A tryptophan flanked by two acidic residues stood in a loop of the target, the DUF4176 domain-containing protein from Bacillus. Around it lay a site of strands and loops rich in aromatic side chains, against which a 92-residue minibinder laid two helices. All structures and outcomes here were computed from a model's assessment of the interface, and none was measured.

Target sequence: MGQNLELELLPIGSVIMFKDWEHPLMVYGRKQMDSETKRTWDYVCCYFPHGNISSEYNFFLNHEDISSVLHLGFINEAELEFQKLFKKEVEEKR

Starting binder: LEELKRQNRPLKRELSPLQGRNVVKKKQLKAIERAAERAGGELTPAQAARAAELEREMAALYAQMKVVGDKIEPVFMRIVREVLEEQARANN

Folding the sequences together gives this model.
């Protein structure tokens, strides 16, 4: 019974609340750079359930901006392997 | 449709710097926390005052982001409807 599953970042497809915003967002990208500001963000999100209709309505945000997780995205072995890369990156960036 | 996109552009431009300022303040808060950890885990009174100020400033930024987000959401919903209606007309 493996009970110590720790995700560095939420899986793609997770539905979250951004602080006091009332409309839920869905994670559709992780560790993305905003080319205009050159800032790297934990997540790029779109409105749920509408999806990524236009890049004008994507929202970059970090994990600490999330006030709640309404739905955790799908997790399989490939996702767990990918999570290891996120953990390794964090450990190497001291 | 183009008019709605023109309404959204300034709103997104308003949101981005609020987020950027908040990220900077979060980094400053983390730096204070690291310094306290290295010194034995307790914030000095000056560090505690600065941390509280940063937290209040971040809360104000999140409140401003909500004001902007409340303006973006209805513009987005109108655009979604118009995109779907345009696609329906093109298919008929």
């Amino acid at each position: 019974m493996g009970q110590n599953l720790e995700l560095e970042l939420l899986p793609i497809g997770s539905v979250i609340m951004f602080k006091d915003w009332e409309h839920p967002l869905m994670v559709y990208g992780r560790k993305q750079m905003d080319s205009e500001t050159k800032r790297t963000w934990d997540y790029v999100c779109c409105y749920f359930p509408h999806g990524n209709i236009s890049s004008e309505y994507n929202f970059f945000l970090n994990h600490e901006d999330i006030s709640s997780v309404l739905h955790l995205g799908f997790i399989n072995e490939a996702e767990l392997e990918f999570q290891k890369l996120f953990k390794k990156e964090v450990e190497e960036k001291r | 449709l183009e008019e709605l996109k023109r309404q959204n552009r300034p709103l997104k431009r308003e949101l981005s710097p609020l987020q950027g300022r908040n990220v900077v303040k979060k980094k400053q808060l983390k730096a204070i926390e690291r310094a306290a950890e290295r010194a034995g885990g307790e914030l000095t009174p000056a560090q505690a005052a600065r941390a509280a100020e940063l937290e209040r400033e971040m809360a104000a930024l999140y409140a401003q982001m909500k004001v902007v987000g409340d303006k973006i959401e209805p513009v987005f919903m109108r655009i979604v409807r118009e995109v779907l209606e345009e696609q329906a007309r093109a298919n008929n």

The binder's first helix ran past the target's Tyr57, Phe59 and Trp41. Its second helix followed the target's loop from Lys19 to His23, which held that tryptophan, Trp21, and continued over Tyr47, His50 and Ile53. Each mutant carried one replacement in the binder and was compared with the best design so far, initially the starting one.

Replacing glycine 69 with isoleucine, in the second helix, was predicted to be very harmful. The glycine had only grazed the target's Trp21 and Tyr47, and with isoleucine there the complex could not be modelled with confidence. Glycine has no side chain, so it may have let the helix lie close to these rings, in a space too tight for a branched residue.

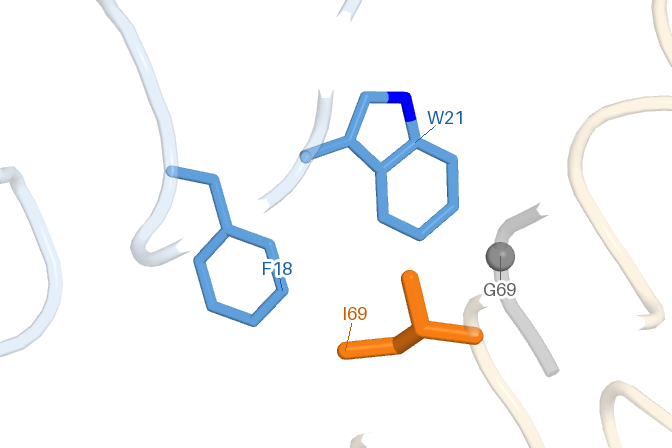
Glycine 69 to isoleucine near the target's Phe18 and Trp21, with the old residue in gray, the new side chain in orange and target residues in blue. Each close-up shows one of several predicted models, with close polar atoms joined by dashes; the description keeps to bonds found in a majority of the models.

Changing phenylalanine 76 to methionine, further along that helix, was predicted to do great harm. The phenylalanine had nestled among the target's Tyr47, His50, Ile53 and Tyr57. Methionine kept the others but lost His50. The binder's Met65 also lost its backbone hydrogen bond to the target's Trp21, although its Lys26 gained a salt bridge to Glu64. A flexible chain probably filled this largely aromatic patch less well than a flat ring.

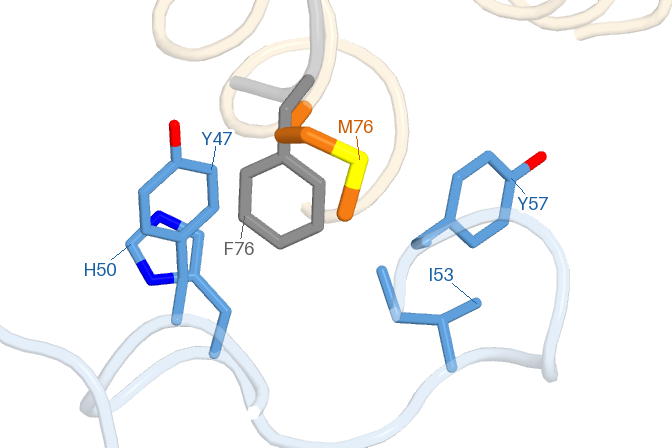
Phenylalanine 76 to methionine among the target's Tyr47, His50, Ile53 and Tyr57.

For lysine 66 to asparagine, also in the second helix, the prediction was very harmful. Both side chains rested against the target's Asp20 and Trp21. Elsewhere the binder's Glu73 came away from the target's Tyr47, and its Lys12 gained a hydrogen bond to Asn58. These shifts did not readily explain so large a loss, though asparagine is short and is generally a poor helix former.

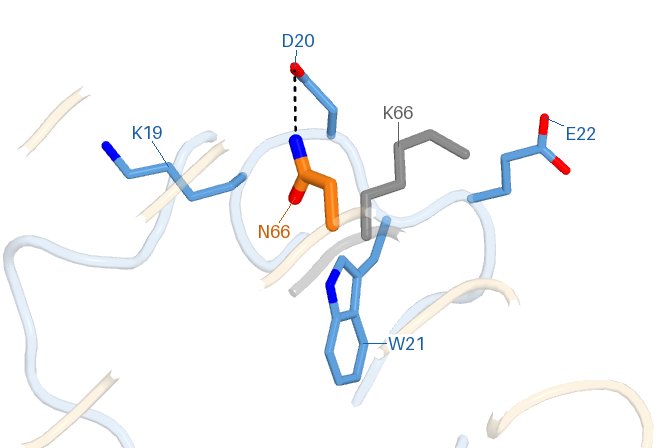
Lysine 66 to asparagine beside the target's Lys19, Asp20, Trp21 and Glu22.

Glutamate 73 to tyrosine, in the second helix, was predicted to be helpful, and this mutant became the best design so far. The glutamate had lain against the target's His23 and Tyr47 and hydrogen-bonded to the histidine. Tyrosine gave up the bond but packed against both rings, suggesting that a broad aromatic face suited them better than a carboxylate. The binder's Lys12 gained a hydrogen bond to the target's Asn58, while its Met77 left His23 and its Asp70 came close to the similarly charged Glu22.

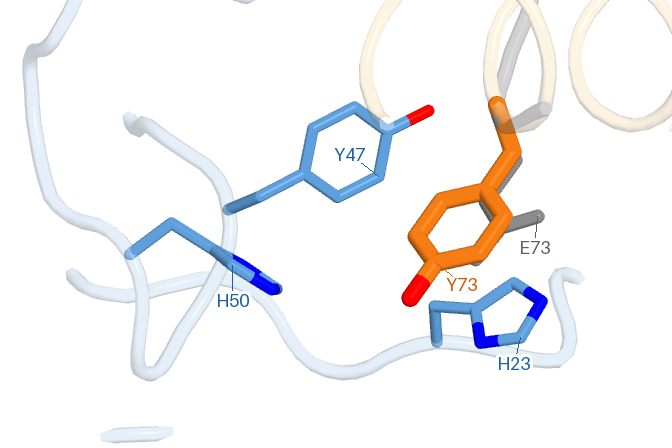
Glutamate 73 to tyrosine next to the target's His23, Tyr47 and His50.

With Tyr73 carried forward, lysine 26 to tryptophan in the first helix was predicted to be harmless, but brought no gain and was not kept. Each side chain leaned on the target's Glu64. The large ring found no new partner, and the positive charge was apparently dispensable.

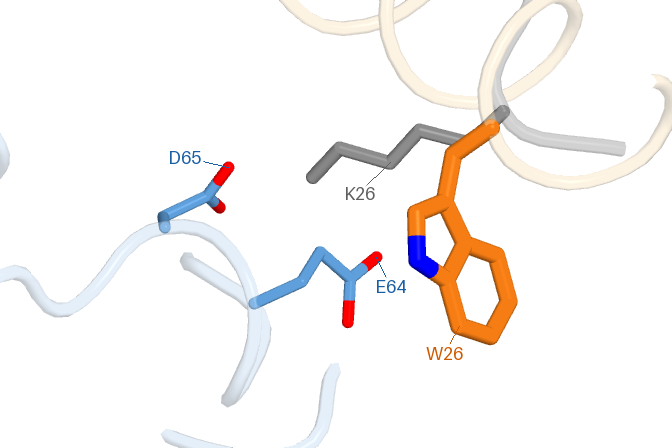
Lysine 26 to tryptophan by the target's Glu64 and Asp65.

The replacement of tyrosine 73 with isoleucine was predicted to be severely harmful. Where tyrosine had covered the target's His23 and Tyr47, the mutant gave no reliable binding arrangement to inspect. Isoleucine lacks the ring and branches right next to the backbone, either of which might have spoiled the fit.

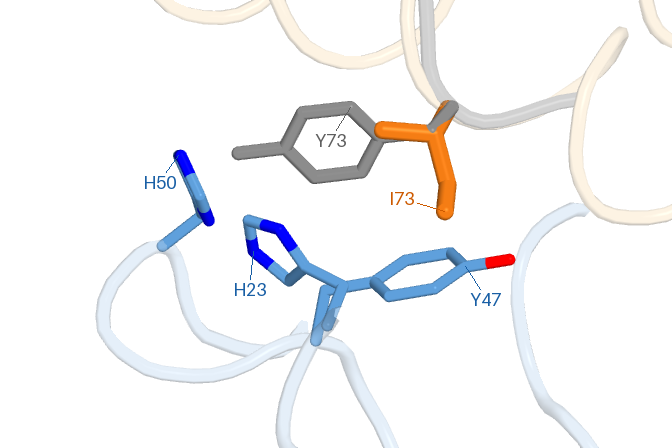
Tyrosine 73 to isoleucine facing the target's His23, Tyr47 and His50.

Tyrosine 73 to leucine was predicted to be harmful. Leucine still touched the target's His23 and Tyr47, but polar links disappeared elsewhere: the binder's Lys12 to the Glu56 backbone, its Met65 backbone to Trp21, and its Lys66 salt bridge to Glu22. Taken with the isoleucine result, this suggested that hydrophobicity alone was not enough, and that the ring helped to seat the whole binder.

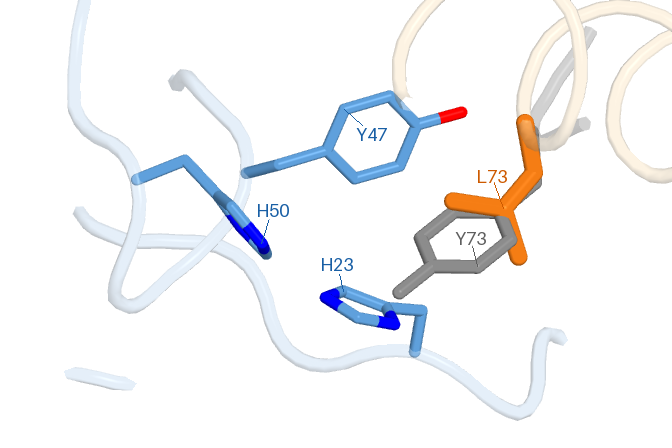
Tyrosine 73 to leucine alongside the target's His23, Tyr47 and His50.

Harm was the prediction for tyrosine 62 to isoleucine, in the second helix. The tyrosine had packed on the target's Lys19 and formed a hydrogen bond to Asp65. Isoleucine kept the packing but had no hydroxyl for the bond. The binder's Met65 also slipped off the target's Phe18, and its Lys66 off Trp21, so the tyrosine may have steadied this stretch of helix.

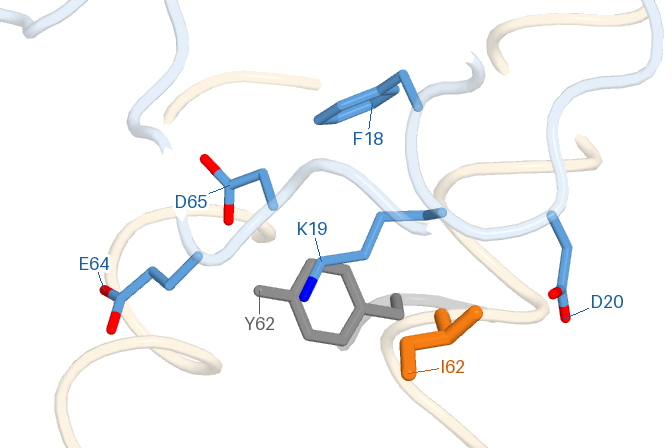
Tyrosine 62 to isoleucine with the target's Phe18, Lys19, Asp20, Glu64 and Asp65.

Lysine 66 to glutamine came out as harmless in the prediction, with no improvement to carry forward. In the Tyr73 design, the lysine lay along the target's Asp20, Trp21 and Glu22 and formed a salt bridge with the last. Glutamine lost Glu22 and kept the other two, so the charge seemed unnecessary. It is longer and more at home in a helix than asparagine, which could explain their different outcomes, although they were tried in different backgrounds.

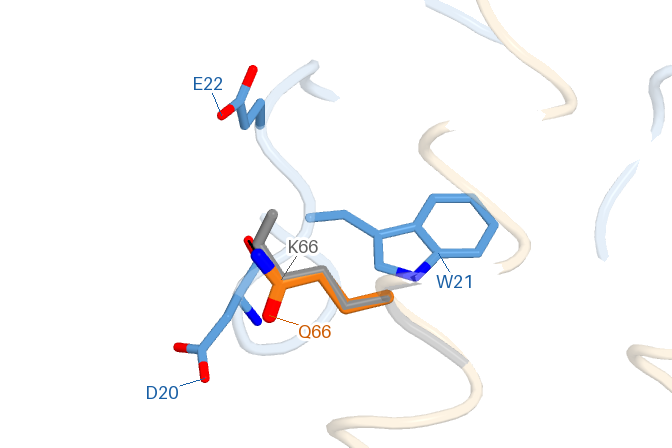
Lysine 66 to glutamine against the target's Asp20, Trp21 and Glu22.

Phenylalanine 76 to asparagine was predicted to be highly harmful. In this background the ring touched the target's Tyr47, His50 and Tyr57, whereas asparagine met His50 and Ile53 and neither tyrosine. The first helix seemed to shift too, as the binder's Asn8 and Lys12 lost their hydrogen bonds to the target's backbone. New contacts, including a salt bridge from the binder's Lys26 to Glu64, did not compensate. A small polar group was probably a poor filler for this aromatic patch.

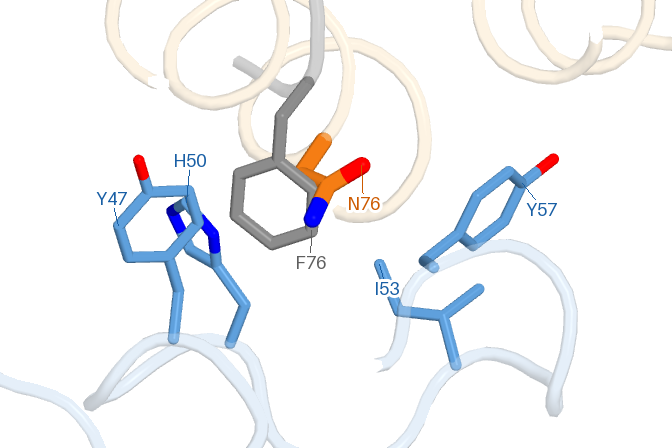
Phenylalanine 76 to asparagine amid the target's Tyr47, His50, Ile53 and Tyr57.

In the first helix, glutamine 19 to glutamate was predicted to be harmful. Both residues packed on the target's Trp41, but only glutamine hydrogen-bonded to the backbone of Phe60. Its amide can donate a hydrogen bond, which a charged carboxylate of nearly the same shape cannot, and that was the likely cause. The binder's Lys12 and Met65 also lost their bonds to Glu56 and Trp21, respectively, while its Lys26 gained a salt bridge to Glu64.

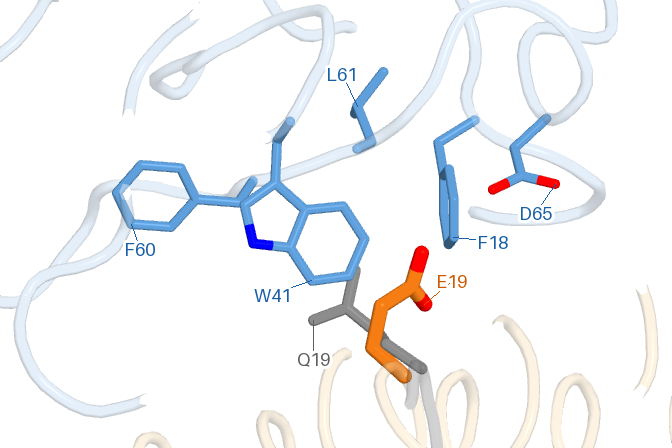
Glutamine 19 to glutamate near the target's Phe18, Trp41, Phe60, Leu61 and Asp65.

Swapping lysine 12 for histidine, in the same helix, was predicted to do harm. The lysine had hydrogen-bonded to the backbone of the target's Glu56 and Asn58, and also to the Asn58 side chain. Histidine hardly reached either residue. A long, flexible chain tipped with several hydrogen-bond donors appeared to suit this loop better than a short ring.

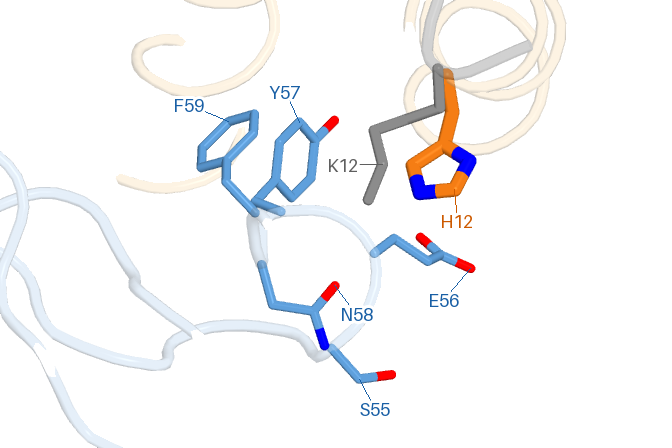
Lysine 12 to histidine by the target's Ser55, Glu56, Tyr57, Asn58 and Phe59.

Arginine 9 to histidine, about a turn away, was predicted to be harmless and no better, so the arginine stayed. Both side chains merely brushed the target's Glu56, leaving little to gain or lose.

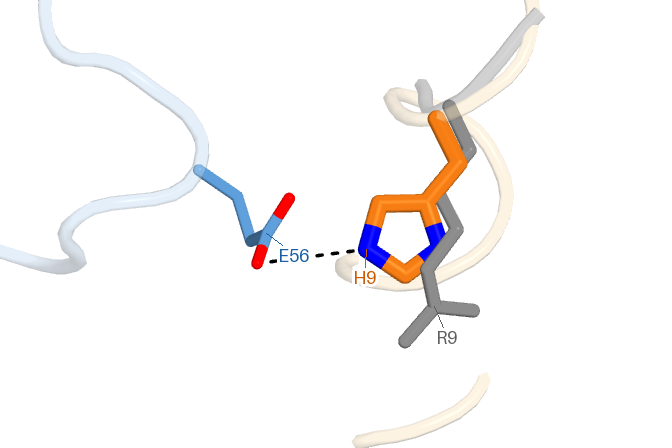
Arginine 9 to histidine near the target's Glu56.

With phenylalanine 76 changed to isoleucine, the predicted effect was harmful. Isoleucine reached the same target residues as the ring, Tyr47, His50 and Tyr57. However, the binder's Ile72 lost the target's Tyr57 and its Met65 lost the backbone bond to Trp21, against gains for Ile79 on Ile53 and Lys26 on Glu64. The penalty was milder than with methionine or asparagine, perhaps because isoleucine preserved more of the packing, but none of them could stand in for the ring.

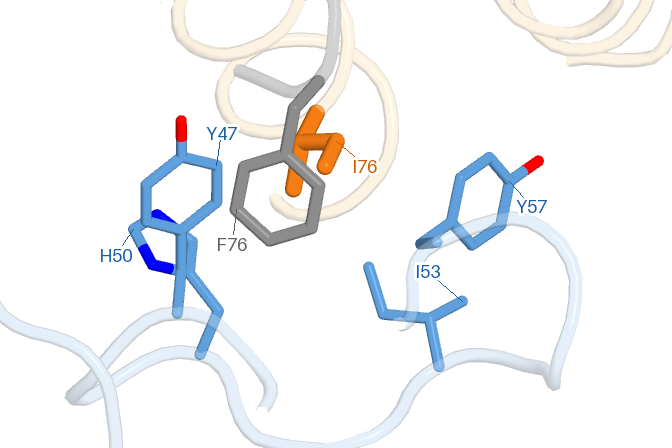
Phenylalanine 76 to isoleucine surrounded by the target's Tyr47, His50, Ile53 and Tyr57.

Asparagine 8 to phenylalanine, in the first helix, was predicted to be helpful, and it joined Tyr73 in the best design so far. The asparagine had touched the target's Tyr57 and hydrogen-bonded to the Glu56 backbone. Phenylalanine gave up that bond and set its ring against Tyr57. The binder's Lys5 gained a salt bridge to Glu56, and its Ile72 moved from Tyr57 to Tyr47. As at position 73, packing between rings seemed to be worth more than the hydrogen bond it displaced.

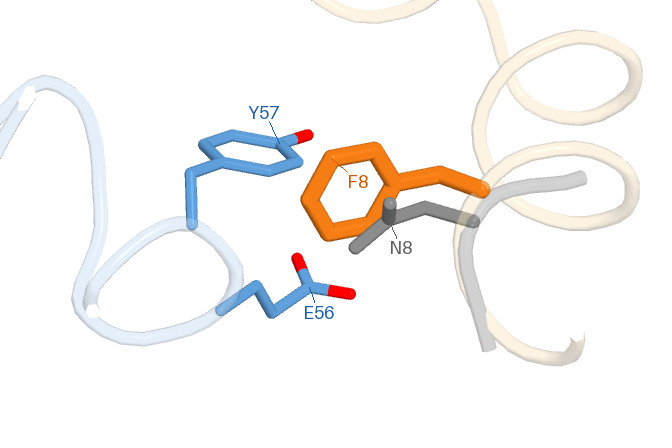
Asparagine 8 to phenylalanine beside the target's Glu56 and Tyr57.

In the design with Phe8 and Tyr73, lysine 30 to glycine was predicted to be harmless, without any benefit, and was not adopted. The lysine, in the first helix, had only skimmed the target's Glu64, and glycine made no lasting contact. The position apparently lay at the fringe of the interface.

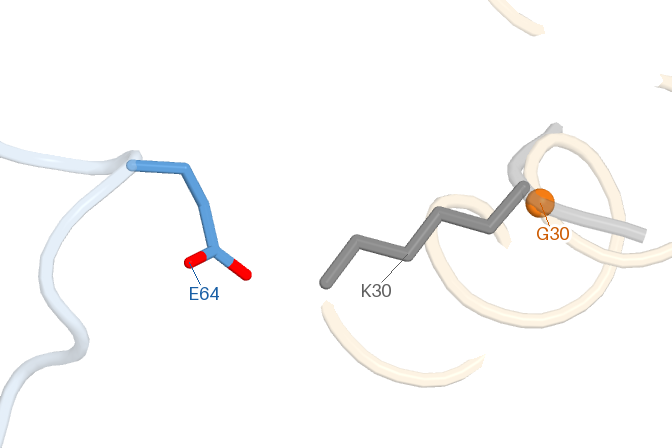
Lysine 30 to glycine near the target's Glu64.

Turning phenylalanine 8 into leucine was predicted to be harmful. Leucine still packed on the target's Tyr57, but the binder's Ile72 lost its contact with Tyr47. Since both asparagine and leucine fell short of phenylalanine, the size and flatness of the ring probably mattered here.

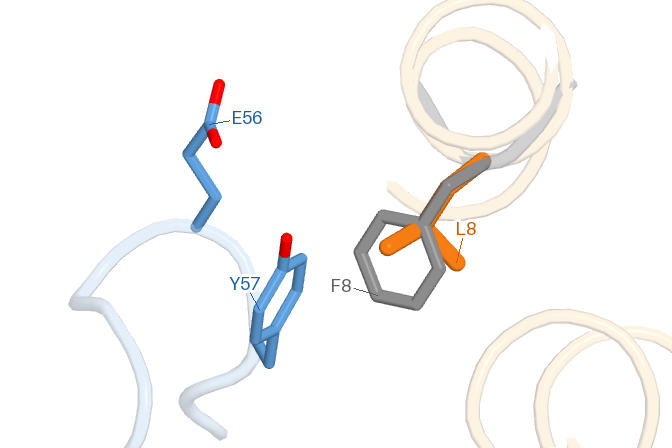
Phenylalanine 8 to leucine next to the target's Glu56 and Tyr57.

The best design overall carried two replacements, glutamate 73 to tyrosine and asparagine 8 to phenylalanine. It was predicted to bind far better than the starting design, and its interface was modelled with confidence.

Final binder: LEELKRQFRPLKRELSPLQGRNVVKKKQLKAIERAAERAGGELTPAQAARAAELEREMAALYAQMKVVGDKIYPVFMRIVREVLEEQARANN

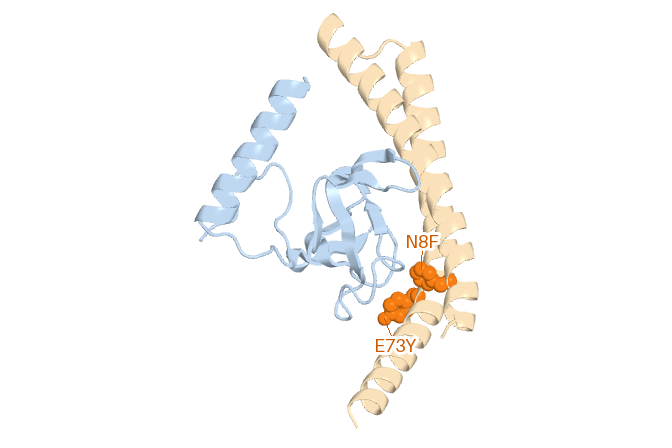
The whole final complex, with the target in pale blue, the binder in pale orange and the side chains that differ from the start as orange spheres.

Above all, the predictions favored aromatic side chains against this target's own rings: the binder's Phe8 on Tyr57, Tyr73 on His23 and Tyr47, and Phe76 among Tyr47, His50, Ile53 and Tyr57. Every non-aromatic residue tried at those positions did less well, even when it touched the same partners. They also favored hydrogen-bond donors with the right reach, namely the binder's Lys12 for the Glu56 and Asn58 backbone, Gln19 for the Phe60 backbone, and Tyr62 for Asp65.

Charge at the margins counted for little, since binder positions 9, 26 and 30 each tolerated a replacement, and position 66 accepted glutamine in place of lysine. The predictions argued against asparagine at 66, a carboxylate at 19, a short ring at 12, the loss of the tyrosine at 62, and branched bulk at 69, where glycine lay beside the target's Trp21.